# Redesigning a nanobody against a DUF4326 protein

The target is a DUF4326 domain-containing protein from Rhodobacterales. Its binding site is largely helical, with adjoining loops, and presents both charged and nonpolar side chains.

Target sequence: MTPRRIHWTRFEGKLPAGAKSIARPSRWGNPFRIGDPHPDHGHPMTRDDVVDLFADWIGRPEQQALRSLARPALAGHDLACSCPDGARCHGDGWLALLAAPDDGA

The binder is a 125-residue nanobody whose variable loops are called CDR1, CDR2 and CDR3.

Starting sequence: QVQLQESGGGLVQAGGSLRLSCAASGGNFIFYTVGWFRQAPGKEREFVAASRMSDGSTYYADSVRGRFTISRDNAKNTVYLEMNSLKPEDTAVYYCAAIYVSYRDVYSPSGYKFWGQGTQVTVSS

The predicted pose of the binder on its target:
């Protein structure tokens, strides 16, 4: 079964069995927040902004240790966050990482 | 930020083959889908093919399916477009482009944020 990004909030009860939260304050959370000033442009960030910035940020060399920790913690699990179903989400980045071969580079 | 450089264009007779390359730098490509678009004079830029860099999923326009093959080499951050059975209608400037993996629509050029400068492909009859 292929892991998916699923919608979940604390108001919906317990996290589904086998799922892992990627929402804040988890270390897998998106450090870019909707409504915060964009680091390069200053405008309040939209969902598109925070998802784009996350993809660029998580791919940097400085996040290698975090990526290495993510594989054993998240591989094989559905990834839960508060984003609406079908919406772009930082979880798409985690799913891409987990689908890629682990070449250690 | 992501930078893309195409190469491999040229002049070839109908029925011939070419291989285009798209070399990428400035990012971690597993977080992108890399696509090829083409634009003939007086026409709009149209989708040709794309590869999702994380898992190698491929997408083709109907007009090239069966004749073109897209592939990736993640170690080199490079995507290849092998073009076989070329027709004069394939004549165009070919552009490499990248879109974040979180976008579902890989076919529209409007979602692609990063573009190469283009390489000319000319197919003579």
């Amino acid at each position: 079964m292929t892991p998916r990004r699923i919608h979940w909030t604390r108001f919906e009860g317990k996290l589904p069995a086998g799922a892992k939260s990627i929402a804040r304050p988890s270390r897998w959370g998106n450090p870019f927040r909707i409504g915060d000033p964009h680091p390069d442009h200053g405008h309040p960030m939209t969902r598109d902004d925070v998802v784009d910035l996350f993809a660029d940020w998580i791919g940097r060399p400085e996040q290698q240790a975090l990526r290495s920790l993510a594989r054993p913690a998240l591989a094989g699990h559905d990834l839960a966050c508060s984003c609406p179903d079908g919406a772009r989400c930082h979880g798409d980045g985690w799913l891409a990482l987990l689908a890629a071969p682990d070449d250690g580079a | 930020q992501v930078q893309l450089q195409e190469s491999g264009g040229g002049l070839v007779q109908a029925g011939g083959s070419l291989r285009l390359s798209c070399a990428a730098s400035g990012g971690n490509f597993i977080f992108y889908t890399v696509g090829w678009f083409r634009q003939a004079p007086g026409k709009e830029r149209e989708f040709v093919a794309a590869s999702r860099m994380s898992d190698g999923s491929t997408y083709y326009a109907d007009s090239v399916r069966g004749r073109f093959t897209i592939s990736r080499d993640n170690a080199k951050n490079t995507v290849y477009l092998e073009m076989n059975s070329l027709k004069p209608e394939d004549t165009a400037v070919y552009y490499c482009a990248a879109i974040y993996v979180s976008y579902r629509d890989v076919y529209s050029p409007s979602g692609y944020k990063f573009w190469g400068q283009g390489t000319q492909v000319t197919v003579s009859s």

Residues are numbered sequentially along each chain, not by an antibody scheme. All structures and outcomes here are computed predictions, and none has been checked by experiment. Each mutant is made from the running best, initially the starting design.

## 1. Y103R+K113R

Against the target, the Y103R+K113R mutant is predicted to perform far worse than the running best. In the starting CDR3, Tyr103 lies against target Arg88 and hydrogen-bonds to it, while binder Lys113 only grazes target Asp52. The mutant cannot be placed reliably on the target, so its contacts offer no explanation. The starting design is kept.

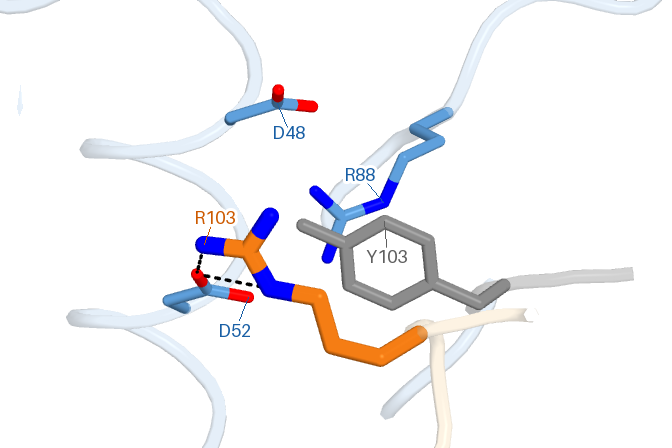
Y103R near target Asp48, Asp52 and Arg88, with the old side chain gray, the new one orange and target residues blue. Here and below, any dashes link polar atoms that lie close in one sampled model; the text follows the consensus of the predictions, so the two can differ.

## 2. F31L+Y100A

Predicted binding after F31L+Y100A is worse than that of the running best. In CDR1, leucine keeps Phe31's contacts with target Ile58, Gly93 and Leu97 but misses Gly59. In CDR3, alanine gives up Tyr100's packing on target Asp52, Ala55 and Asp56 and its hydrogen bond to Asp56. Binder Tyr32 also loses its bond to that aspartate. Both side chains shrink without compensating contacts, which probably explains the decline, and the mutant is discarded.

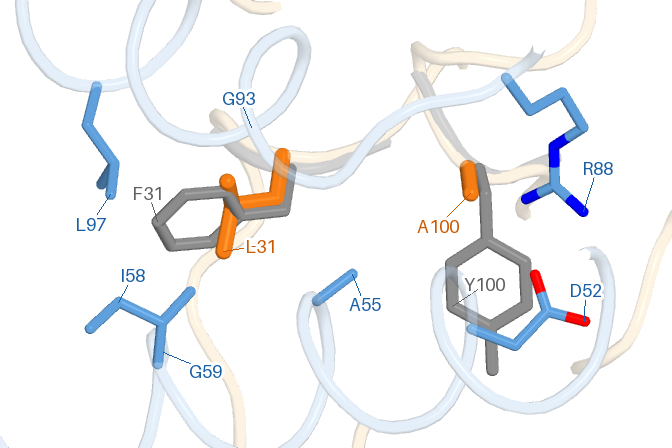
F31L+Y100A with target residues including Asp52, Ala55, Ile58, Gly59 and Leu97.

## 3. Y100A+K113R

With Y100A+K113R, the binder is expected to bind more strongly. Ala100 again makes only glancing contacts, and hydrogen bonds from binder Tyr32 and Ser102 disappear. However, where Lys113 hardly reached the target, Arg113 forms salt bridges with target Asp48, Asp49 and Asp52. Binder Phe31 also gains contact with target Arg67.

Arginine's broad guanidinium group suits clustered carboxylates, which plausibly outweighs both the losses and the nearby positive charge of target Arg88. Each substitution has already appeared in a poorer mutant, so context evidently matters. This pair becomes the running best.

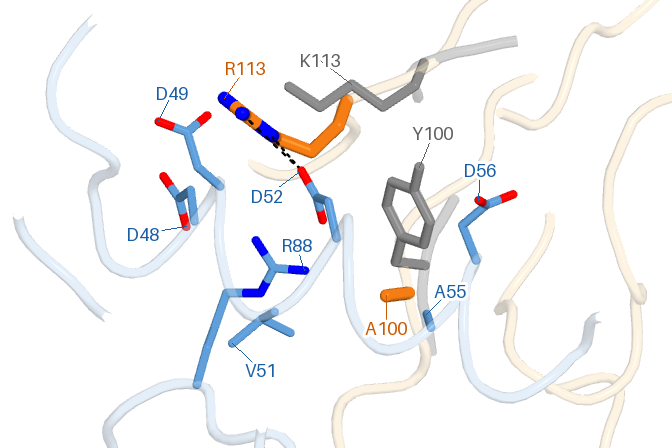
Y100A+K113R with target residues including Asp48, Asp49, Asp52, Asp56 and Arg88.

## 4. V101P+R104Y

V101P+R104Y is expected to weaken the complex greatly. In CDR3, Val101 rests on target Ala96, and binder Arg104 hydrogen-bonds to the backbone of target Gly86. Proline restricts a loop's shape and tyrosine removes a charge here, but without a dependable model of the mutant complex, neither can be singled out. Mutant 3 stays.

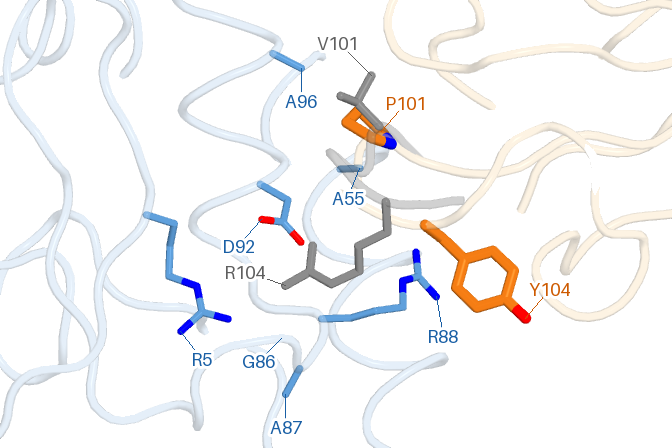
V101P+R104Y with target residues including Gly86, Arg88, Asp92 and Ala96.

## 5. Y103F+R113N

Compared with the running best, Y103F+R113N is judged far worse in predicted binding. Phenylalanine keeps the ring of binder Tyr103, which now lies against target Leu95, whereas neutral asparagine cannot reproduce the salt bridges of binder Arg113. Losing them may be costly in this design, although the mutant's placement is too uncertain to confirm it. Neither substitution is kept.

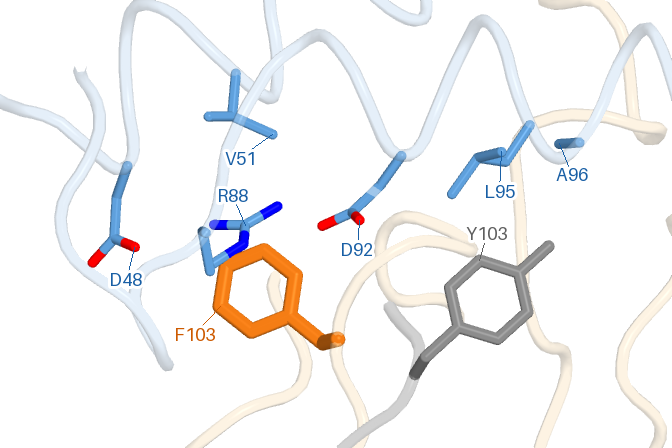
Y103F laid onto the earlier design's pose, near target Arg88, Asp92 and Leu95.

## 6. Y103G+F114L

The Y103G+F114L mutant is predicted to perform about on par with the running best. CDR3 gives up the packing of Tyr103 on target Leu95 and of Phe114 on target Asp52, and the replacements make little contact. Elsewhere, binder Val2 and Tyr32 gain hydrogen bonds to target Asp56, and Tyr32 settles against target Ala55. These gains may offset the lost rings. Mutant 3 remains the running best.

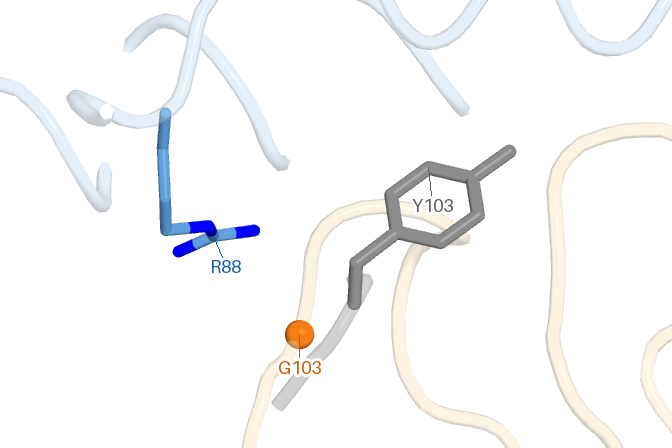
Y103G beside target Arg88, with the old binder laid onto the new pose.

## 7. Y32F+S57E+Y103R

Modelled binding after Y32F+S57E+Y103R is better than that of the running best. The binder shifts, and its Arg103 forms salt bridges with target Asp48 and Asp52, despite lying against the like-charged Arg88. In CDR1, Phe32 packs against target Ala55 and Asp56, which tyrosine only brushed. Glu57, in CDR2, makes no lasting contact, like the serine before it. The backbones of binder Val2 and Asn28 gain hydrogen bonds to target Asp56 and Gly59, respectively, while binder Ile30 leaves target Leu97.

Improved charge pairing is a reasonable explanation, but no substitution is isolated. Mutant 1 also carried Arg103 and Arg113, so their value appears to depend on the surrounding residues. All three substitutions are carried forward.

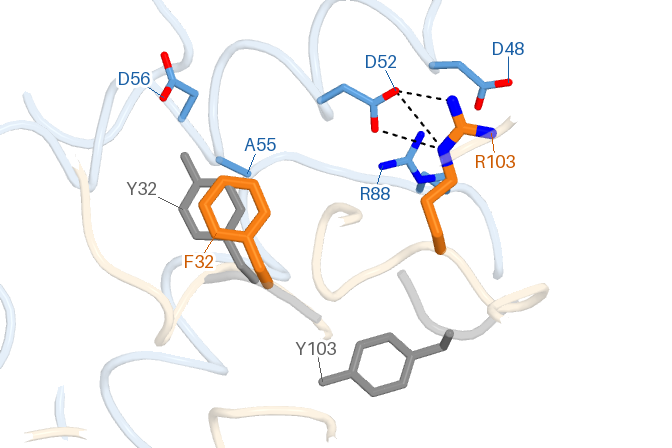
Y103R and Y32F with target Asp48, Asp52, Ala55, Asp56 and Arg88, the old binder laid onto the new pose.

## 8. F31Y+A100Q

With F31Y+A100Q, the binder is expected to bind much less strongly. Its Phe31 occupies a largely nonpolar patch formed by target Ala55, Ile58, Gly59, Arg67, Gly93 and Leu97, and its Ala100 sits against target Asp52. An added hydroxyl or a longer polar side chain may fit poorly in these places, but no credible complex emerges to show which. Mutant 7 stays.

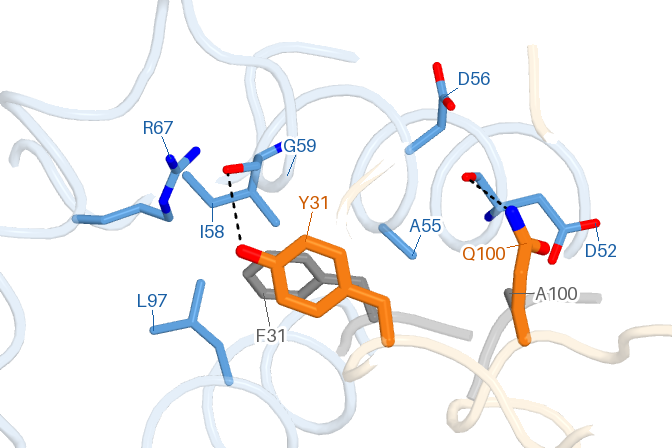
F31Y+A100Q with target residues including Asp52, Ala55, Ile58, Arg67 and Leu97.

## 9. G27R+S54A

G27R+S54A is expected to weaken the complex substantially. In CDR1, Gly27 scarcely meets the target, whereas Arg27 forms a salt bridge with target Asp56 but approaches the positive Arg60. In CDR2, Ala54 keeps serine's contact with target Ala96. Meanwhile, binder Val2 loses its hydrogen bond, and binder Arg103 and Arg113 lose bridges to target Asp48 and Asp49, respectively. The new salt bridge seems not to repay these losses, and the mutant is dropped.

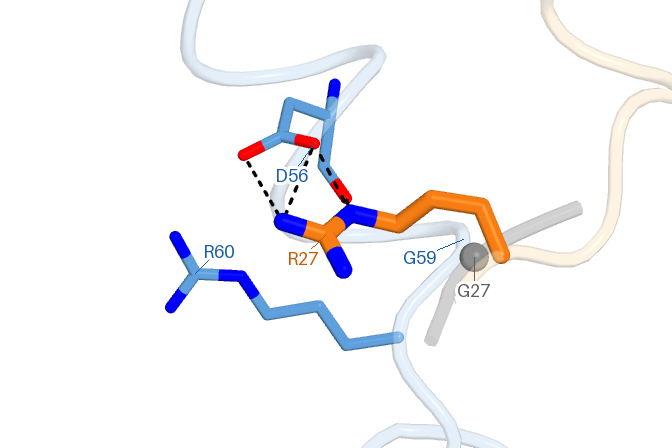
G27R with target Asp56, Gly59 and Arg60.

## 10. F31V+V101S

Set against the running best, F31V+V101S is judged worse in computed binding. Of the patch that binder Phe31 covers, valine reaches only target Ala55 and Leu97. Binder Ser101 just skims target Ala96, where Val101 packed. Although binder Ile30 regains target Leu97, binder Val2, Phe32 and Arg113 lose interactions. Reduced nonpolar packing is the likely cause, and mutant 7 is retained.

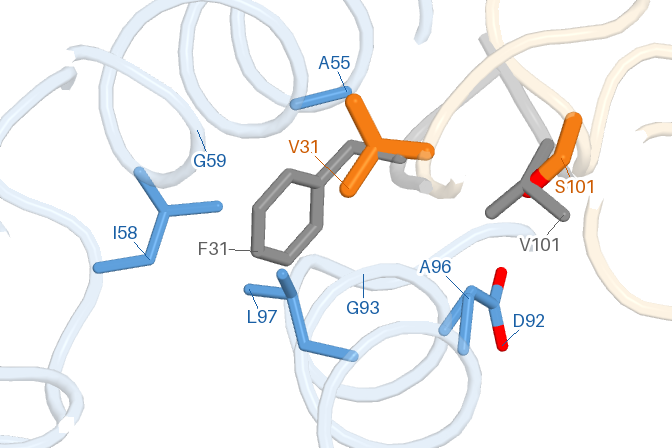
F31V+V101S with target residues including Ala55, Ile58, Gly93, Ala96 and Leu97.

## 11. S102D+F114H

Against the target, the S102D+F114H mutant is predicted to outperform the running best. In CDR3, Asp102 replaces serine's hydrogen bond to target Arg88 with a salt bridge, although it lies close to the negative target Asp92. Binder His114 hydrogen-bonds to target Asp56, where phenylalanine only packed, and binder Arg113 gains a bridge to the same aspartate.

The binder loses Val2's hydrogen bond and some packing by Ala100 and Arg103. Giving charged target residues complementary polar partners apparently more than compensates. Both substitutions enter the running best.

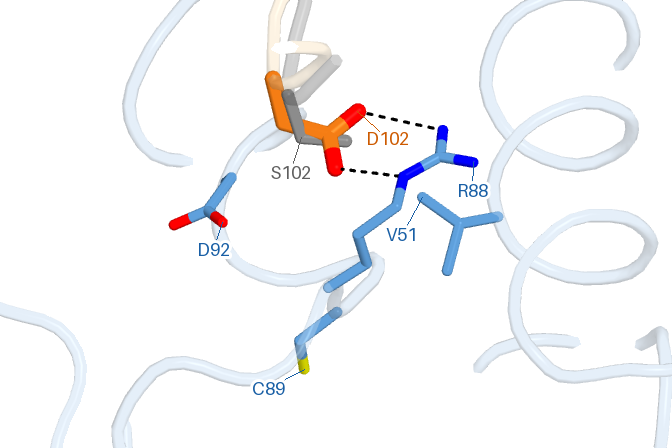
S102D with target Val51, Arg88, Cys89 and Asp92.

## 12. R103F+R113A

Predicted binding after R103F+R113A is far worse than that of the running best. Binder Arg103 and Arg113 pair with target Asp52 and Asp56, respectively, and neither replacement can form a salt bridge. The mutant has no well-defined binding position, but removing both charges opposite an acidic helix is a plausible cause. Mutant 11 stays.

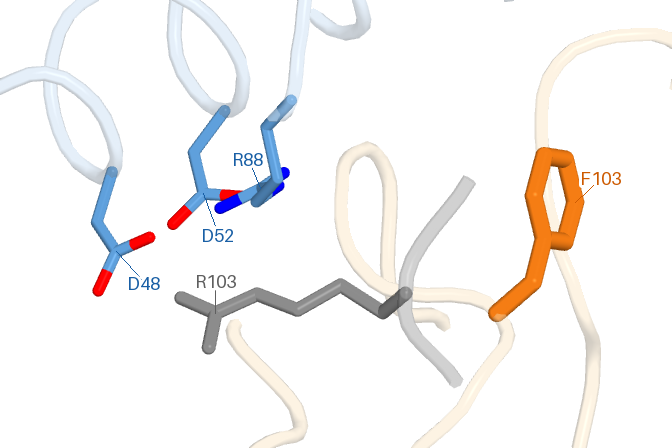
R103F laid onto the earlier design's pose, with target Asp48, Asp52 and Arg88.

## 13. S54V+R103K

With S54V+R103K, the binder is expected to bind far less strongly. Its Val54 extends serine's contact with target Ala96 to Ala99 and Ala100. Binder Lys103, however, loses arginine's bridge to target Asp52 while staying beside target Arg88, and binder Arg113 switches its bridge from target Asp56 to Asp52. Lysine may retain the repulsion without the compensating attraction, suggesting that shape matters as well as charge. The pair is discarded.

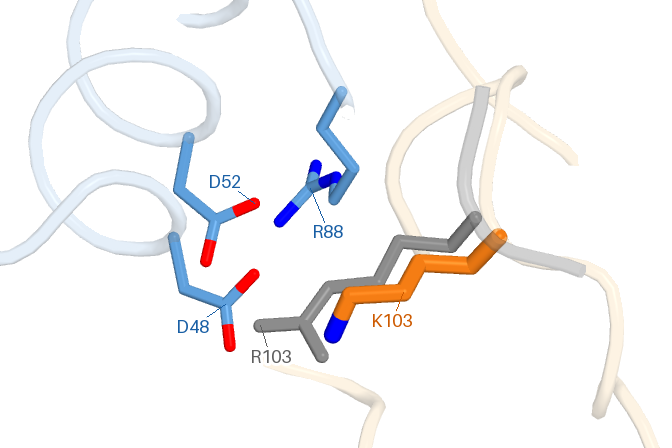
R103K with target Asp48, Asp52 and Arg88.

## 14. S54F+R113V

S54F+R113V is expected to leave the strength of the complex about unchanged. Binder Phe54 reaches target Ala99 as well as Ala96. Binder Val113 still touches target Asp52 but cannot bridge to Asp56, and binder Arg103 also loses its salt bridge. Added packing, from Phe54 and from binder His114 on target Asp56, may balance the lost charge pairs. Mutant 11 remains the running best.

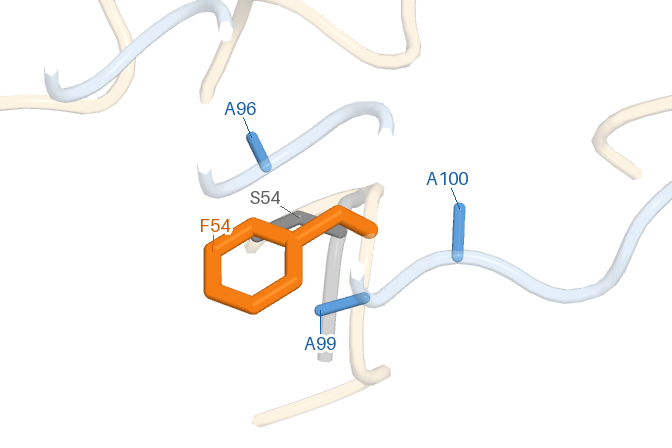
S54F with target Ala96, Ala99 and Ala100.

## 15. I30W+S54F+D102A

Compared with the running best, I30W+S54F+D102A is judged far worse in predicted binding. Tryptophan adds bulk where binder Ile30 meets target Ala100, and alanine removes the charge that pairs binder Asp102 with target Arg88. Because S54F is tolerated in mutant 14, suspicion falls on the other two substitutions, but there is no trustworthy structure to inspect. None is kept.

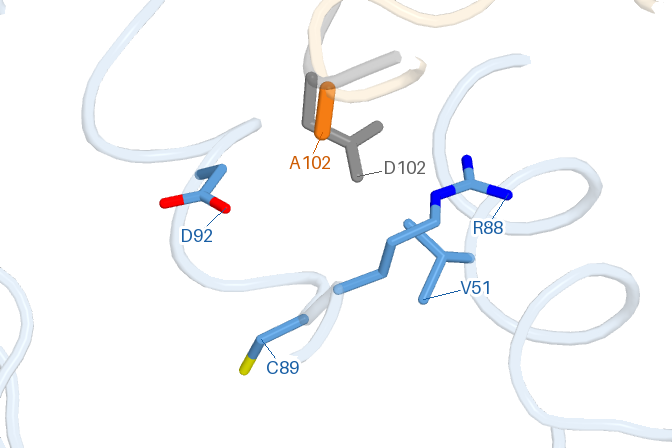
D102A laid onto the earlier design's pose, with target Val51, Arg88, Cys89 and Asp92.

## 16. F32Y+R103Y+R113K

The F32Y+R103Y+R113K mutant is predicted to perform far worse than the running best. Binder Tyr103 rests on target Asp92, and arginine's bridge to target Asp52 is gone. Target Asp56 loses its packing with binder residue 32, its salt bridge with residue 113 and its hydrogen bond with His114. Although two substitutions look conservative, the set appears to loosen the hold on the acidic helix and is not adopted.

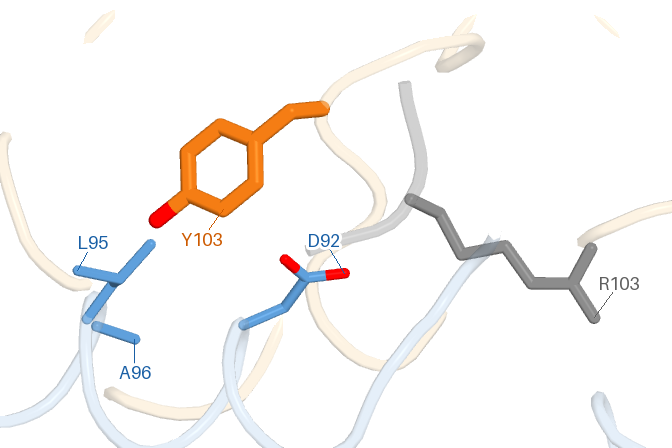
R103Y with target Asp92, Leu95 and Ala96, the old binder laid onto the new pose.

## What this target wants from a binder

The best design overall is mutant 11, which differs from the start by Y32F+S57E+Y100A+S102D+Y103R+K113R+F114H. It is predicted to bind far better than the starting design, with a confidently modelled interface.

Final sequence: QVQLQESGGGLVQAGGSLRLSCAASGGNFIFFTVGWFRQAPGKEREFVAASRMSDGETYYADSVRGRFTISRDNAKNTVYLEMNSLKPEDTAVYYCAAIAVDRRDVYSPSGYRHWGQGTQVTVSS

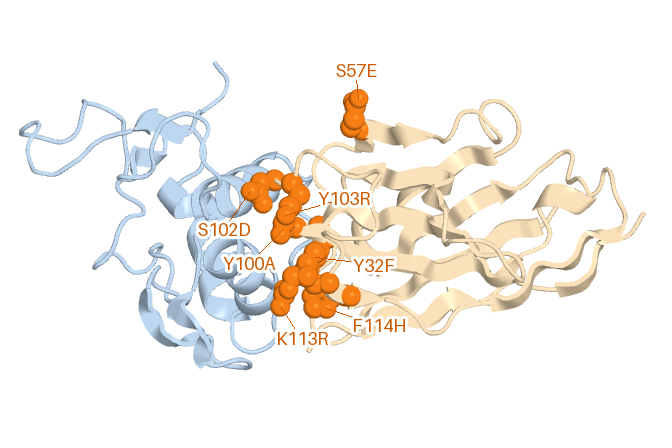
The whole final complex, with the target pale blue, the binder pale orange and side chains that differ from the start as orange spheres.

On the target's nonpolar surface, the predictions favor binder Phe31 against the patch around target Ile58 and Leu97, with binder Phe32 on target Ala55 and Asp56. Binder Ile30 covers target Ala100, binder Val101 covers target Ala96, and binder Asn28 adds a backbone hydrogen bond to target Gly59.

On the charged surface, they favor a complementary CDR3: Arg103 facing target Asp52, Arg113 and the hydrogen-bonding His114 facing target Asp56, and Asp102 facing target Arg88. Every improved design also has a small alanine at binder position 100, which may leave room for the arginines.

The predictions disfavor mutants that shrink Phe31 or add a hydroxyl to it, replace Val101 with proline or serine, exchange Arg103 for lysine, or remove Arg103 and Arg113 together. Losing Arg113 is tolerated in one mutant that gains packing elsewhere. Because substitutions are always tested in groups, these preferences apply most safely in combination.